# Editing a nanobody against a DUF3240 family protein

The target is a DUF3240 family protein from Azohydromonas, possibly a single domain of it: MATTVCLTLLVPTPVQQRVIDFLLAQDAAQVEFSMHAVAARGPLVRMQLDEERVLGFAARTEVKLLLPQPVCEALLPPLRALLAGCDGGFWITPVQRFEAFDATAAAAAGAA

The starting nanobody, numbered sequentially along its chain: EVQLVESGGGLVQAGGSLRLSCVASGITLGRGSLAWYRQPPGNERDWVATITGDIEIYADSVKGRFTVSRDNAKNTLYLQMNSLEPEDTATYYCWDLRNVIWGQGTLVTVSS

Structure prediction before any mutation:
Amino acid sequence: MATTVCLTLLVPTPVQQRVIDFLLAQDAAQVEFSMHAVAARGPLVRMQLDEERVLGFAARTEVKLLLPQPVCEALLPPLRALLAGCDGGFWITPVQRFEAFDATAAAAAGAA
Amino acid sequence: EVQLVESGGGLVQAGGSLRLSCVASGITLGRGSLAWYRQPPGNERDWVATITGDIEIYADSVKGRFTVSRDNAKNTLYLQMNSLEPEDTATYYCWDLRNVIWGQGTLVTVSS
């Protein structure tokens, strides 16, 4: 694929398992994904805990996926349905260059 | 050669039911993301349902009326459509995420 994108999901932390289960159920070429905890503020998130309101940030999880652009576009509708009603959102950024350190691992991972 | 062939479309009265099939050849459907899309006359292709592993996800417009399933022994994806409405009139396509391929489509016409 000539175009790789990074799909980033910002989701409530309890929702991350729902996303993980969806992604792990894929048995087509392994989807490269990672996630990390973030402190988030802005219109995408609602601070619902007193400690969040005191600190001024909501605890959230970002899930990042590296995908060919056509795959990303096909995954968005079911992901949006899966995450309906959750606060948060997503954005897509182009990936200028992606290479695996191990050429053998790249062959297996790039089958997607 | 990898092919997806949809069948089971036709003319049906509102309130009726149809079962669509998508038979794959040249690939094994497996447990990966498989989806149904539809293209109403003169409109863009819309997502209908996805099955990935044991997870089924539906567009709001069809939830409760349509059921997606697969039979790996027959290498076939199904869409059971109940309580059909004129708005369901479209060409229905199956789609396999792993190979980024579309089927040929099967026309469903729902008359009022």
């Amino acid at each position: 694929m000539a175009t790789t994108v990074c799909l980033t999901l910002l989701v409530p932390t309890p929702v991350q398992q729902r996303v993980i289960d969806f992604l792990l159920a894929q048995d087509a070429a392994q989807v490269e994904f990672s996630m990390h905890a973030v402190a988030a503020r802005g219109p995408l998130v609602r601070m619902q805990l007193d400690e969040e309101r005191v600190l001024g940030f909501a605890a959230r999880t970002e899930v990042k996926l590296l995908l060919p652009q056509p795959v990303c576009e096909a995954l968005l509708p079911p992901l949006r349905a899966l995450l309906a009603g959750c606060d948060g959102g997503f954005w897509i950024t182009p990936v200028q260059r992606f290479e695996a350190f191990d050429a053998t691992a790249a062959a297996a991972a790039g089958a997607a | 050669e990898v092919q997806l062939v949809e069948s089971g479309g036709g003319l049906v009265q509102a309130g009726g039911s149809l079962r669509l099939s998508c038979v794959a050849s040249g690939i094994t459907l497996g447990r990966g993301s498989l989806a149904w899309y539809r293209q109403p006359p003169g409109n863009e292709r819309d997502w209908v349902a996805t099955i990935t592993g044991d997870i089924e996800i539906y567009a709001d417009s069809v939830k409760g009326r349509f059921t997606v399933s697969r039979d790996n022994a027959k290498n076939t994806l199904y869409l059971q459509m109940n309580s059909l409405e004129p708005e369901d009139t479209a060409t229905y396509y199956c789609w396999d995420l792993r190979n980024v391929i579309w089927g040929q489509g099967t026309l469903v016409t729902v008359s009022s």

All structures and binding outcomes here are computed predictions, not experimental measurements.

1. The first design makes the nanobody edits G30D and S33K in CDR1 and T50S in CDR2, and it comes out behind in the prediction. Neither it nor the starting nanobody settles into a reliable position on the target, so contacts cannot explain the difference. The start remains the parent sequence, on which the next design is built.

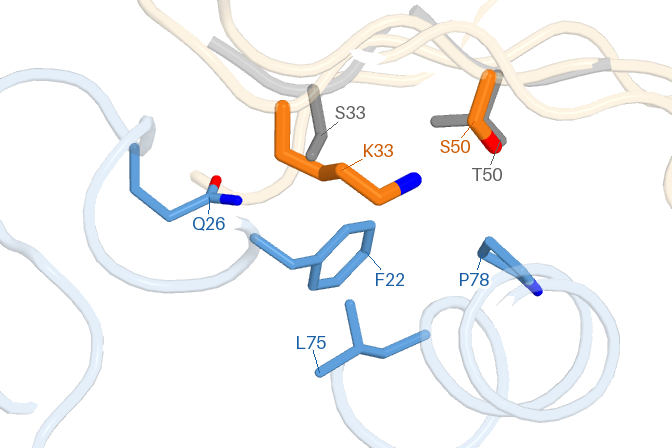
S33K and T50S with target F22, Q26, L75 and P78, showing old side chains in gray, new ones in orange and target residues in blue. Throughout, dashed lines are the polar contacts of just the one model drawn; the text goes by what most predictions agree on, which may be fewer bonds.

2. L97K, in CDR3, gives a poorer predicted binder. The edit trades a hydrophobic side chain for a positively charged one, but the placement is uncertain both before and after. Leucine stays.

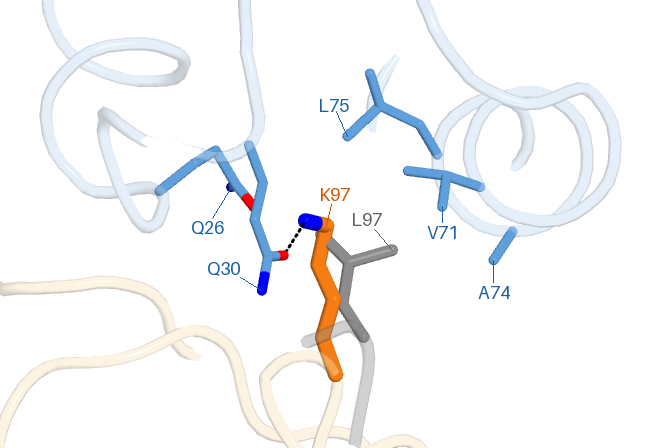
L97K with target Q26, V71, A74 and L75.

3. Combining G30L in CDR1 with L97V and V100G in CDR3 is disfavored by the calculation. One loop gains bulk while the other loses it, and there is still no dependable binding mode to interpret. All three edits are dropped.

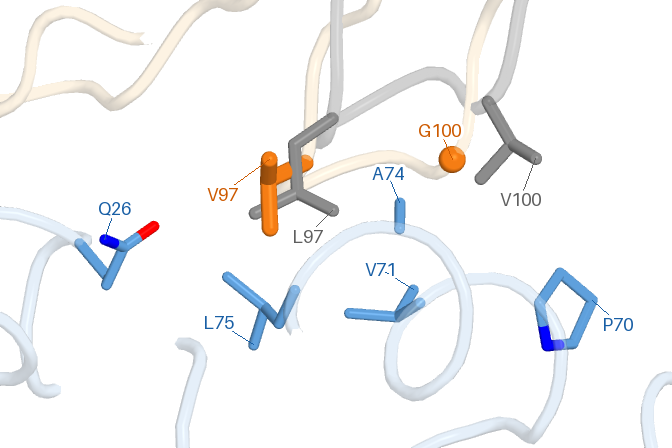
L97V and V100G with target P70, V71, A74 and L75.

4. With S33T in CDR1, the modelled interface improves. The nanobody now takes up a credible position, with T33 hydrogen bonding to Q26 in a target loop. Threonine keeps serine's hydroxyl and adds a methyl group, which may help hold the residue in a useful orientation. This design becomes the parent sequence.

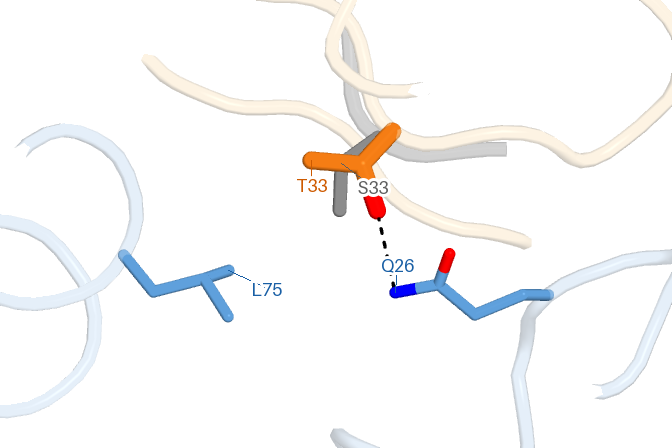
S33T with target Q26 and L75.

5. T52I, in CDR2, makes predicted binding much weaker. The parent's T52 rests against F22 and A25 on a target helix, whereas with isoleucine the model no longer places the nanobody reliably. A hydrophobic residue would seem to suit these neighbors, so isoleucine may simply be too long. The edit is discarded.

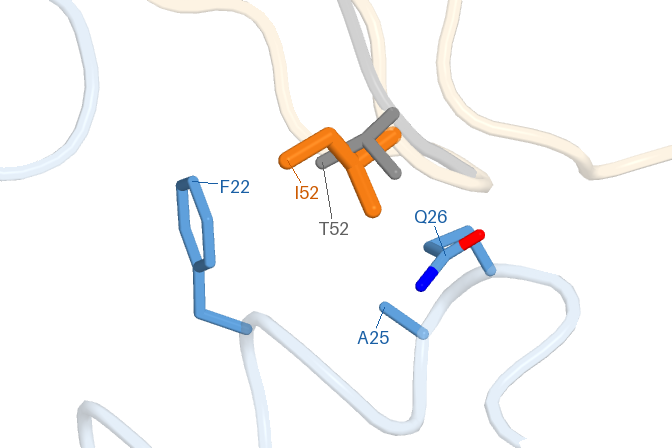
T52I with target F22, A25 and Q26.

6. The CDR3 edit V100M comes out ahead in the prediction. Valine only grazes target P70 and V71, while methionine lies against both. Its longer, flexible side chain probably reaches this nonpolar stretch of helix more easily. M100 joins T33 in the parent sequence.

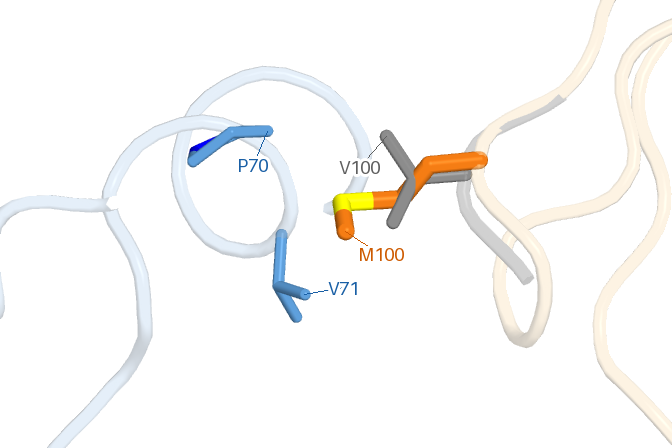
V100M with target P70 and V71.

7. T33D yields a poorer predicted binder. In the current parent, T33 makes only light contact with target Q26. Aspartate sits more closely against it, and the nanobody's R98 gains contact with target D27. The contacts don't explain the decline, though D33 forms no hydrogen bond here to offset the cost of bringing a charge into the interface. The parent sequence keeps T33.

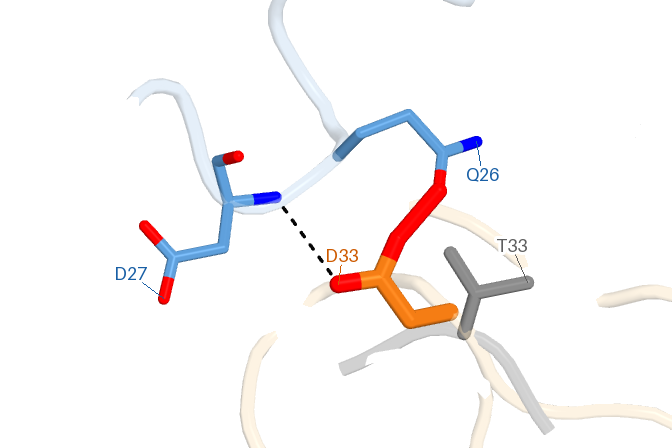
T33D with target Q26 and D27.

8. G32N, T52V and L97I, one edit in each CDR, together leave predicted binding weaker. N32 brushes target A28 as well as the D27 that glycine grazed. V52 adds target Q26 to its F22 and A25 contacts, and I97 adds target A74 to V71 and L75. Touching more residues evidently does not ensure a better fit, and no single edit can be blamed. The parent sequence is unchanged.

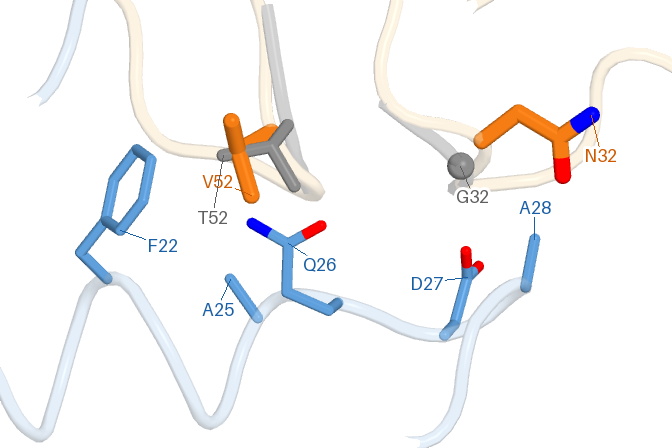
T52V and G32N with target F22, A25, Q26, D27 and A28.

9. With L97F, the modelled interface deteriorates sharply. Leucine nestles against target V71 and L75, but with phenylalanine the nanobody has no convincing placement. Both side chains are hydrophobic, which suggests that the rigid ring is the wrong size or shape for this patch. L97 stays.

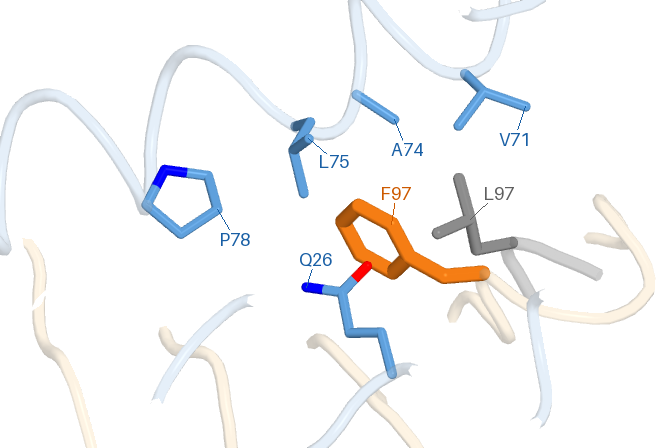
L97F with target Q26, V71, A74, L75 and P78.

10. Y58D, in CDR2, is disfavored by the calculation. Tyrosine and aspartate each just skim target A81, so the contacts offer no explanation. The ring may support the nanobody's own structure, or the added charge may be unwelcome. Tyrosine is retained.

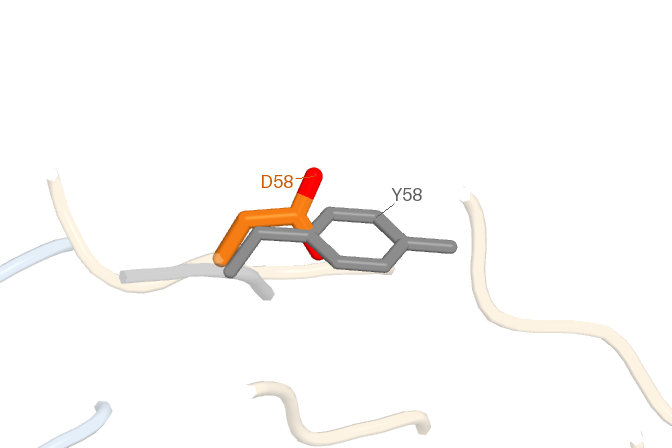
Y58D, with no target residue close enough to be drawn.

11. The next design combines T33D, T52V and R98K, and it comes out far ahead in the prediction. Where T33 grazed target Q26, D33 presses against it and forms a hydrogen bond. V52, similar in size to threonine but nonpolar, keeps target F22 and A25 and also reaches Q26. K98 forms a salt bridge with target D27, which arginine hardly touched. T33D lost on its own in design 7, and T52V was part of the losing design 8, so the gain may come from R98K or from the edits working together. All three enter the parent sequence.

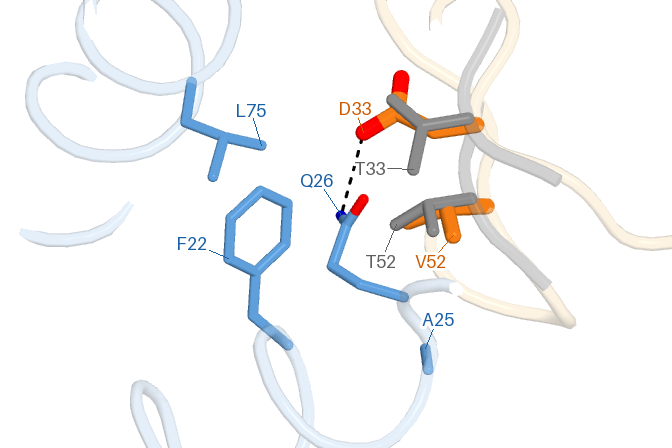
T52V and T33D with target F22, A25, Q26 and L75.

12. D33S and L34Q in CDR1, together with V52A, give a poorer predicted binder. S33 still hydrogen bonds to target Q26 but loses the close packing, and A52 holds only target A25, giving up F22 and Q26. Position 34 has no lasting target contact either way. The nanobody's M100 picks up target V71, a contact the current parent lacks. The smaller side chains at 33 and 52 plausibly leave gaps, and none of these edits is kept.

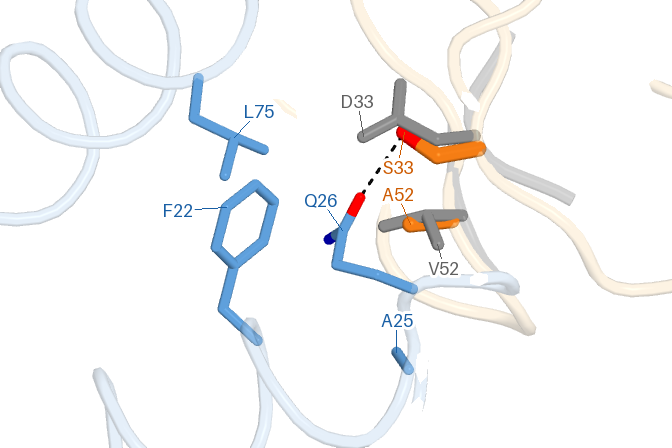
V52A and D33S with target F22, A25, Q26 and L75.

13. After D33A, predicted binding is much weaker. A backbone hydrogen bond links A33 to target Q26, but alanine has no polar side chain to offer and loses aspartate's packing. This single edit shows that the design depends on D33 in its present setting, so aspartate stays.

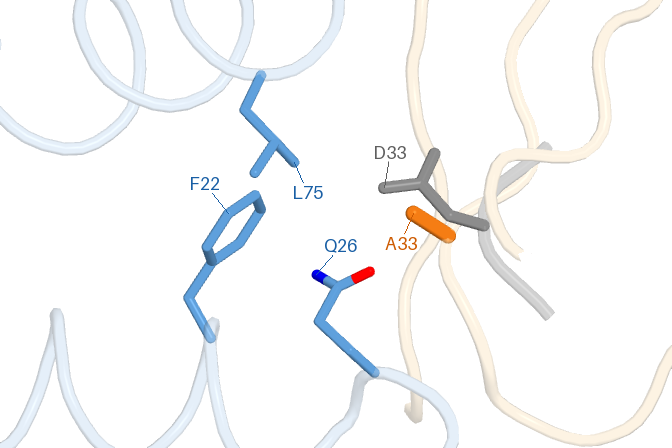
D33A with target F22, Q26 and L75.

14. The calculation strongly disfavors D33I, T50M and K98Q together, and no reliable complex emerges. The edits remove the side chain that hydrogen bonds to target Q26 and the charge that pairs with target D27. They also lengthen the residue that rests on target P78. Any of these could matter, and the parent sequence stands.

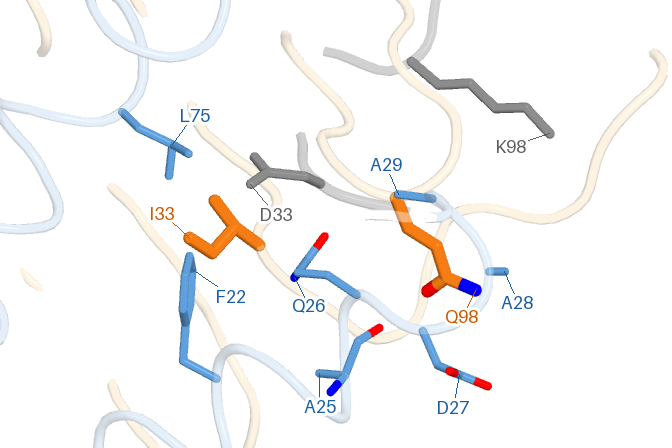
D33I and K98Q with target F22, A25, Q26, D27 and L75.

15. D33T, T50N and V52I come out far behind in the prediction. The parent's contacts at these positions, with target Q26, P78, F22 and A25, give way to an uncertain placement. Isoleucine at 52 had the same effect in design 5, making it a likely contributor, though it is not isolated here. The edits are set aside.

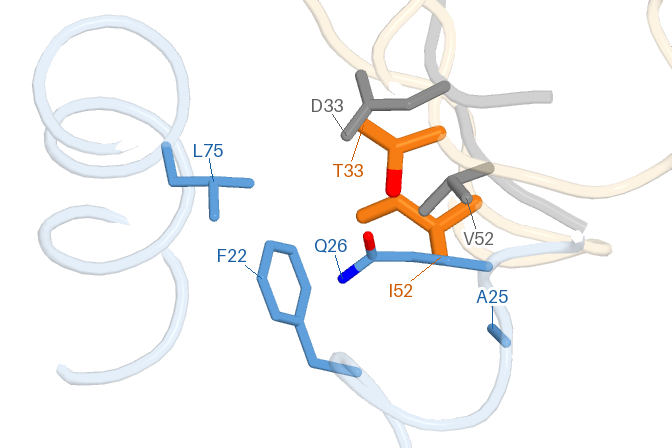
V52I and D33T with target F22, A25, Q26 and L75.

16. T50F, Y58W and L97I make a much poorer predicted binder, with no trustworthy position on the target. Bigger aromatic side chains replace T50, which lay on target P78, and Y58, which skimmed target A81. Isoleucine also reshapes the residue that met target V71 and L75. Crowding is a possible cause, and nothing is carried forward.

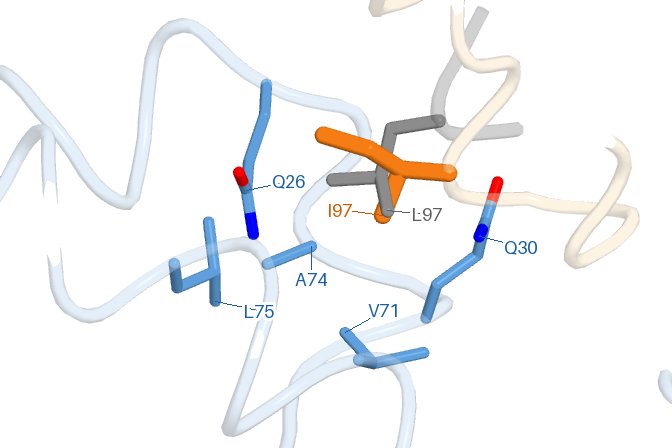
L97I with target Q26, V71, A74 and L75.

17. The modelled interface deteriorates greatly with L97V. Leucine's snug contact with target V71 and L75 shrinks to a faint touch on target V71 and Q26. Valine is shorter and branches closer to the backbone, so it probably cannot reach far enough. Leucine is kept.

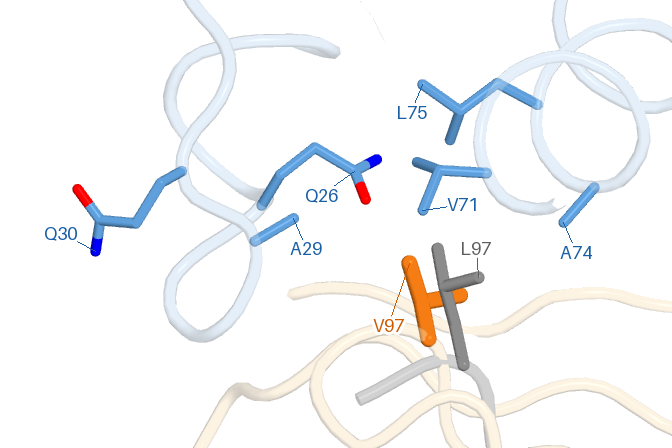
L97V with target Q26, V71, A74 and L75.

18. With T50I, V52L and L97F, predicted binding is far weaker. All three edits enlarge side chains that already fit against the target, at P78, around F22 and A25, and at V71 and L75 respectively. The model loses any dependable placement, as it did with L97F alone in design 9. The parent sequence stays as it is.

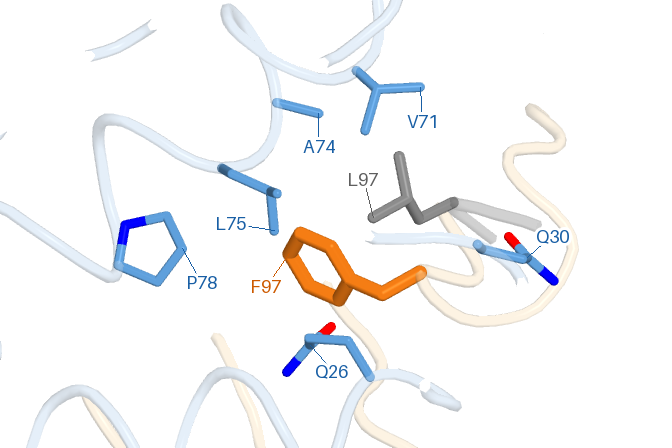
L97F with target Q26, V71, A74, L75 and P78.

The best sequence overall is design 11, which differs from the start by S33D, T52V, R98K and V100M. It is a far better predicted binder than the start, though its modelled interface is only moderately confident.

The final sequence is: EVQLVESGGGLVQAGGSLRLSCVASGITLGRGDLAWYRQPPGNERDWVATIVGDIEIYADSVKGRFTVSRDNAKNTLYLQMNSLEPEDTATYYCWDLKNMIWGQGTLVTVSS

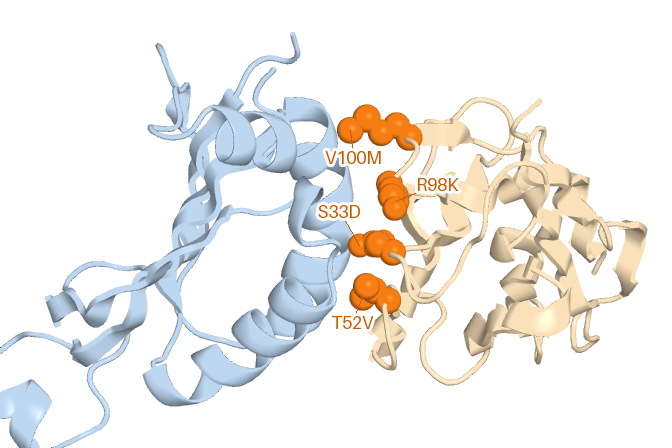
The whole final complex, with the target in pale blue, the nanobody in pale orange and side chains that differ from the start as orange spheres.

Against this target, the predictions favor polar partners for the loop residues Q26 and D27, alongside closely fitted, mostly nonpolar contacts on the helices. On the nanobody, aspartate at 33 hydrogen bonds to target Q26 and lysine at 98 pairs with target D27. The aspartate is favored only in company with V52 and K98, so these three are best kept as a set.

For the helices, the predictions favor a compact valine at 52 against target F22 and A25, leucine at 97 against target V71 and L75, and the longer methionine at 100 reaching target P70. The nanobody's small T50 rests on target P78, and every design that changed it lost, though always with other edits present. Y58 is preferred over aspartate despite its faint contact. Three unedited nanobody residues complete the modelled interface: framework W47 on target P77, P78 and A81, I55 on target D21 and F22, and I57 on target F22, P78 and A81.

The calculation argues against alanine at 33, side chains larger than valine at 52, and shorter, aromatic or charged replacements for L97. Added hydrophobic bulk is favored only at position 100, where the original side chain fell short of the target.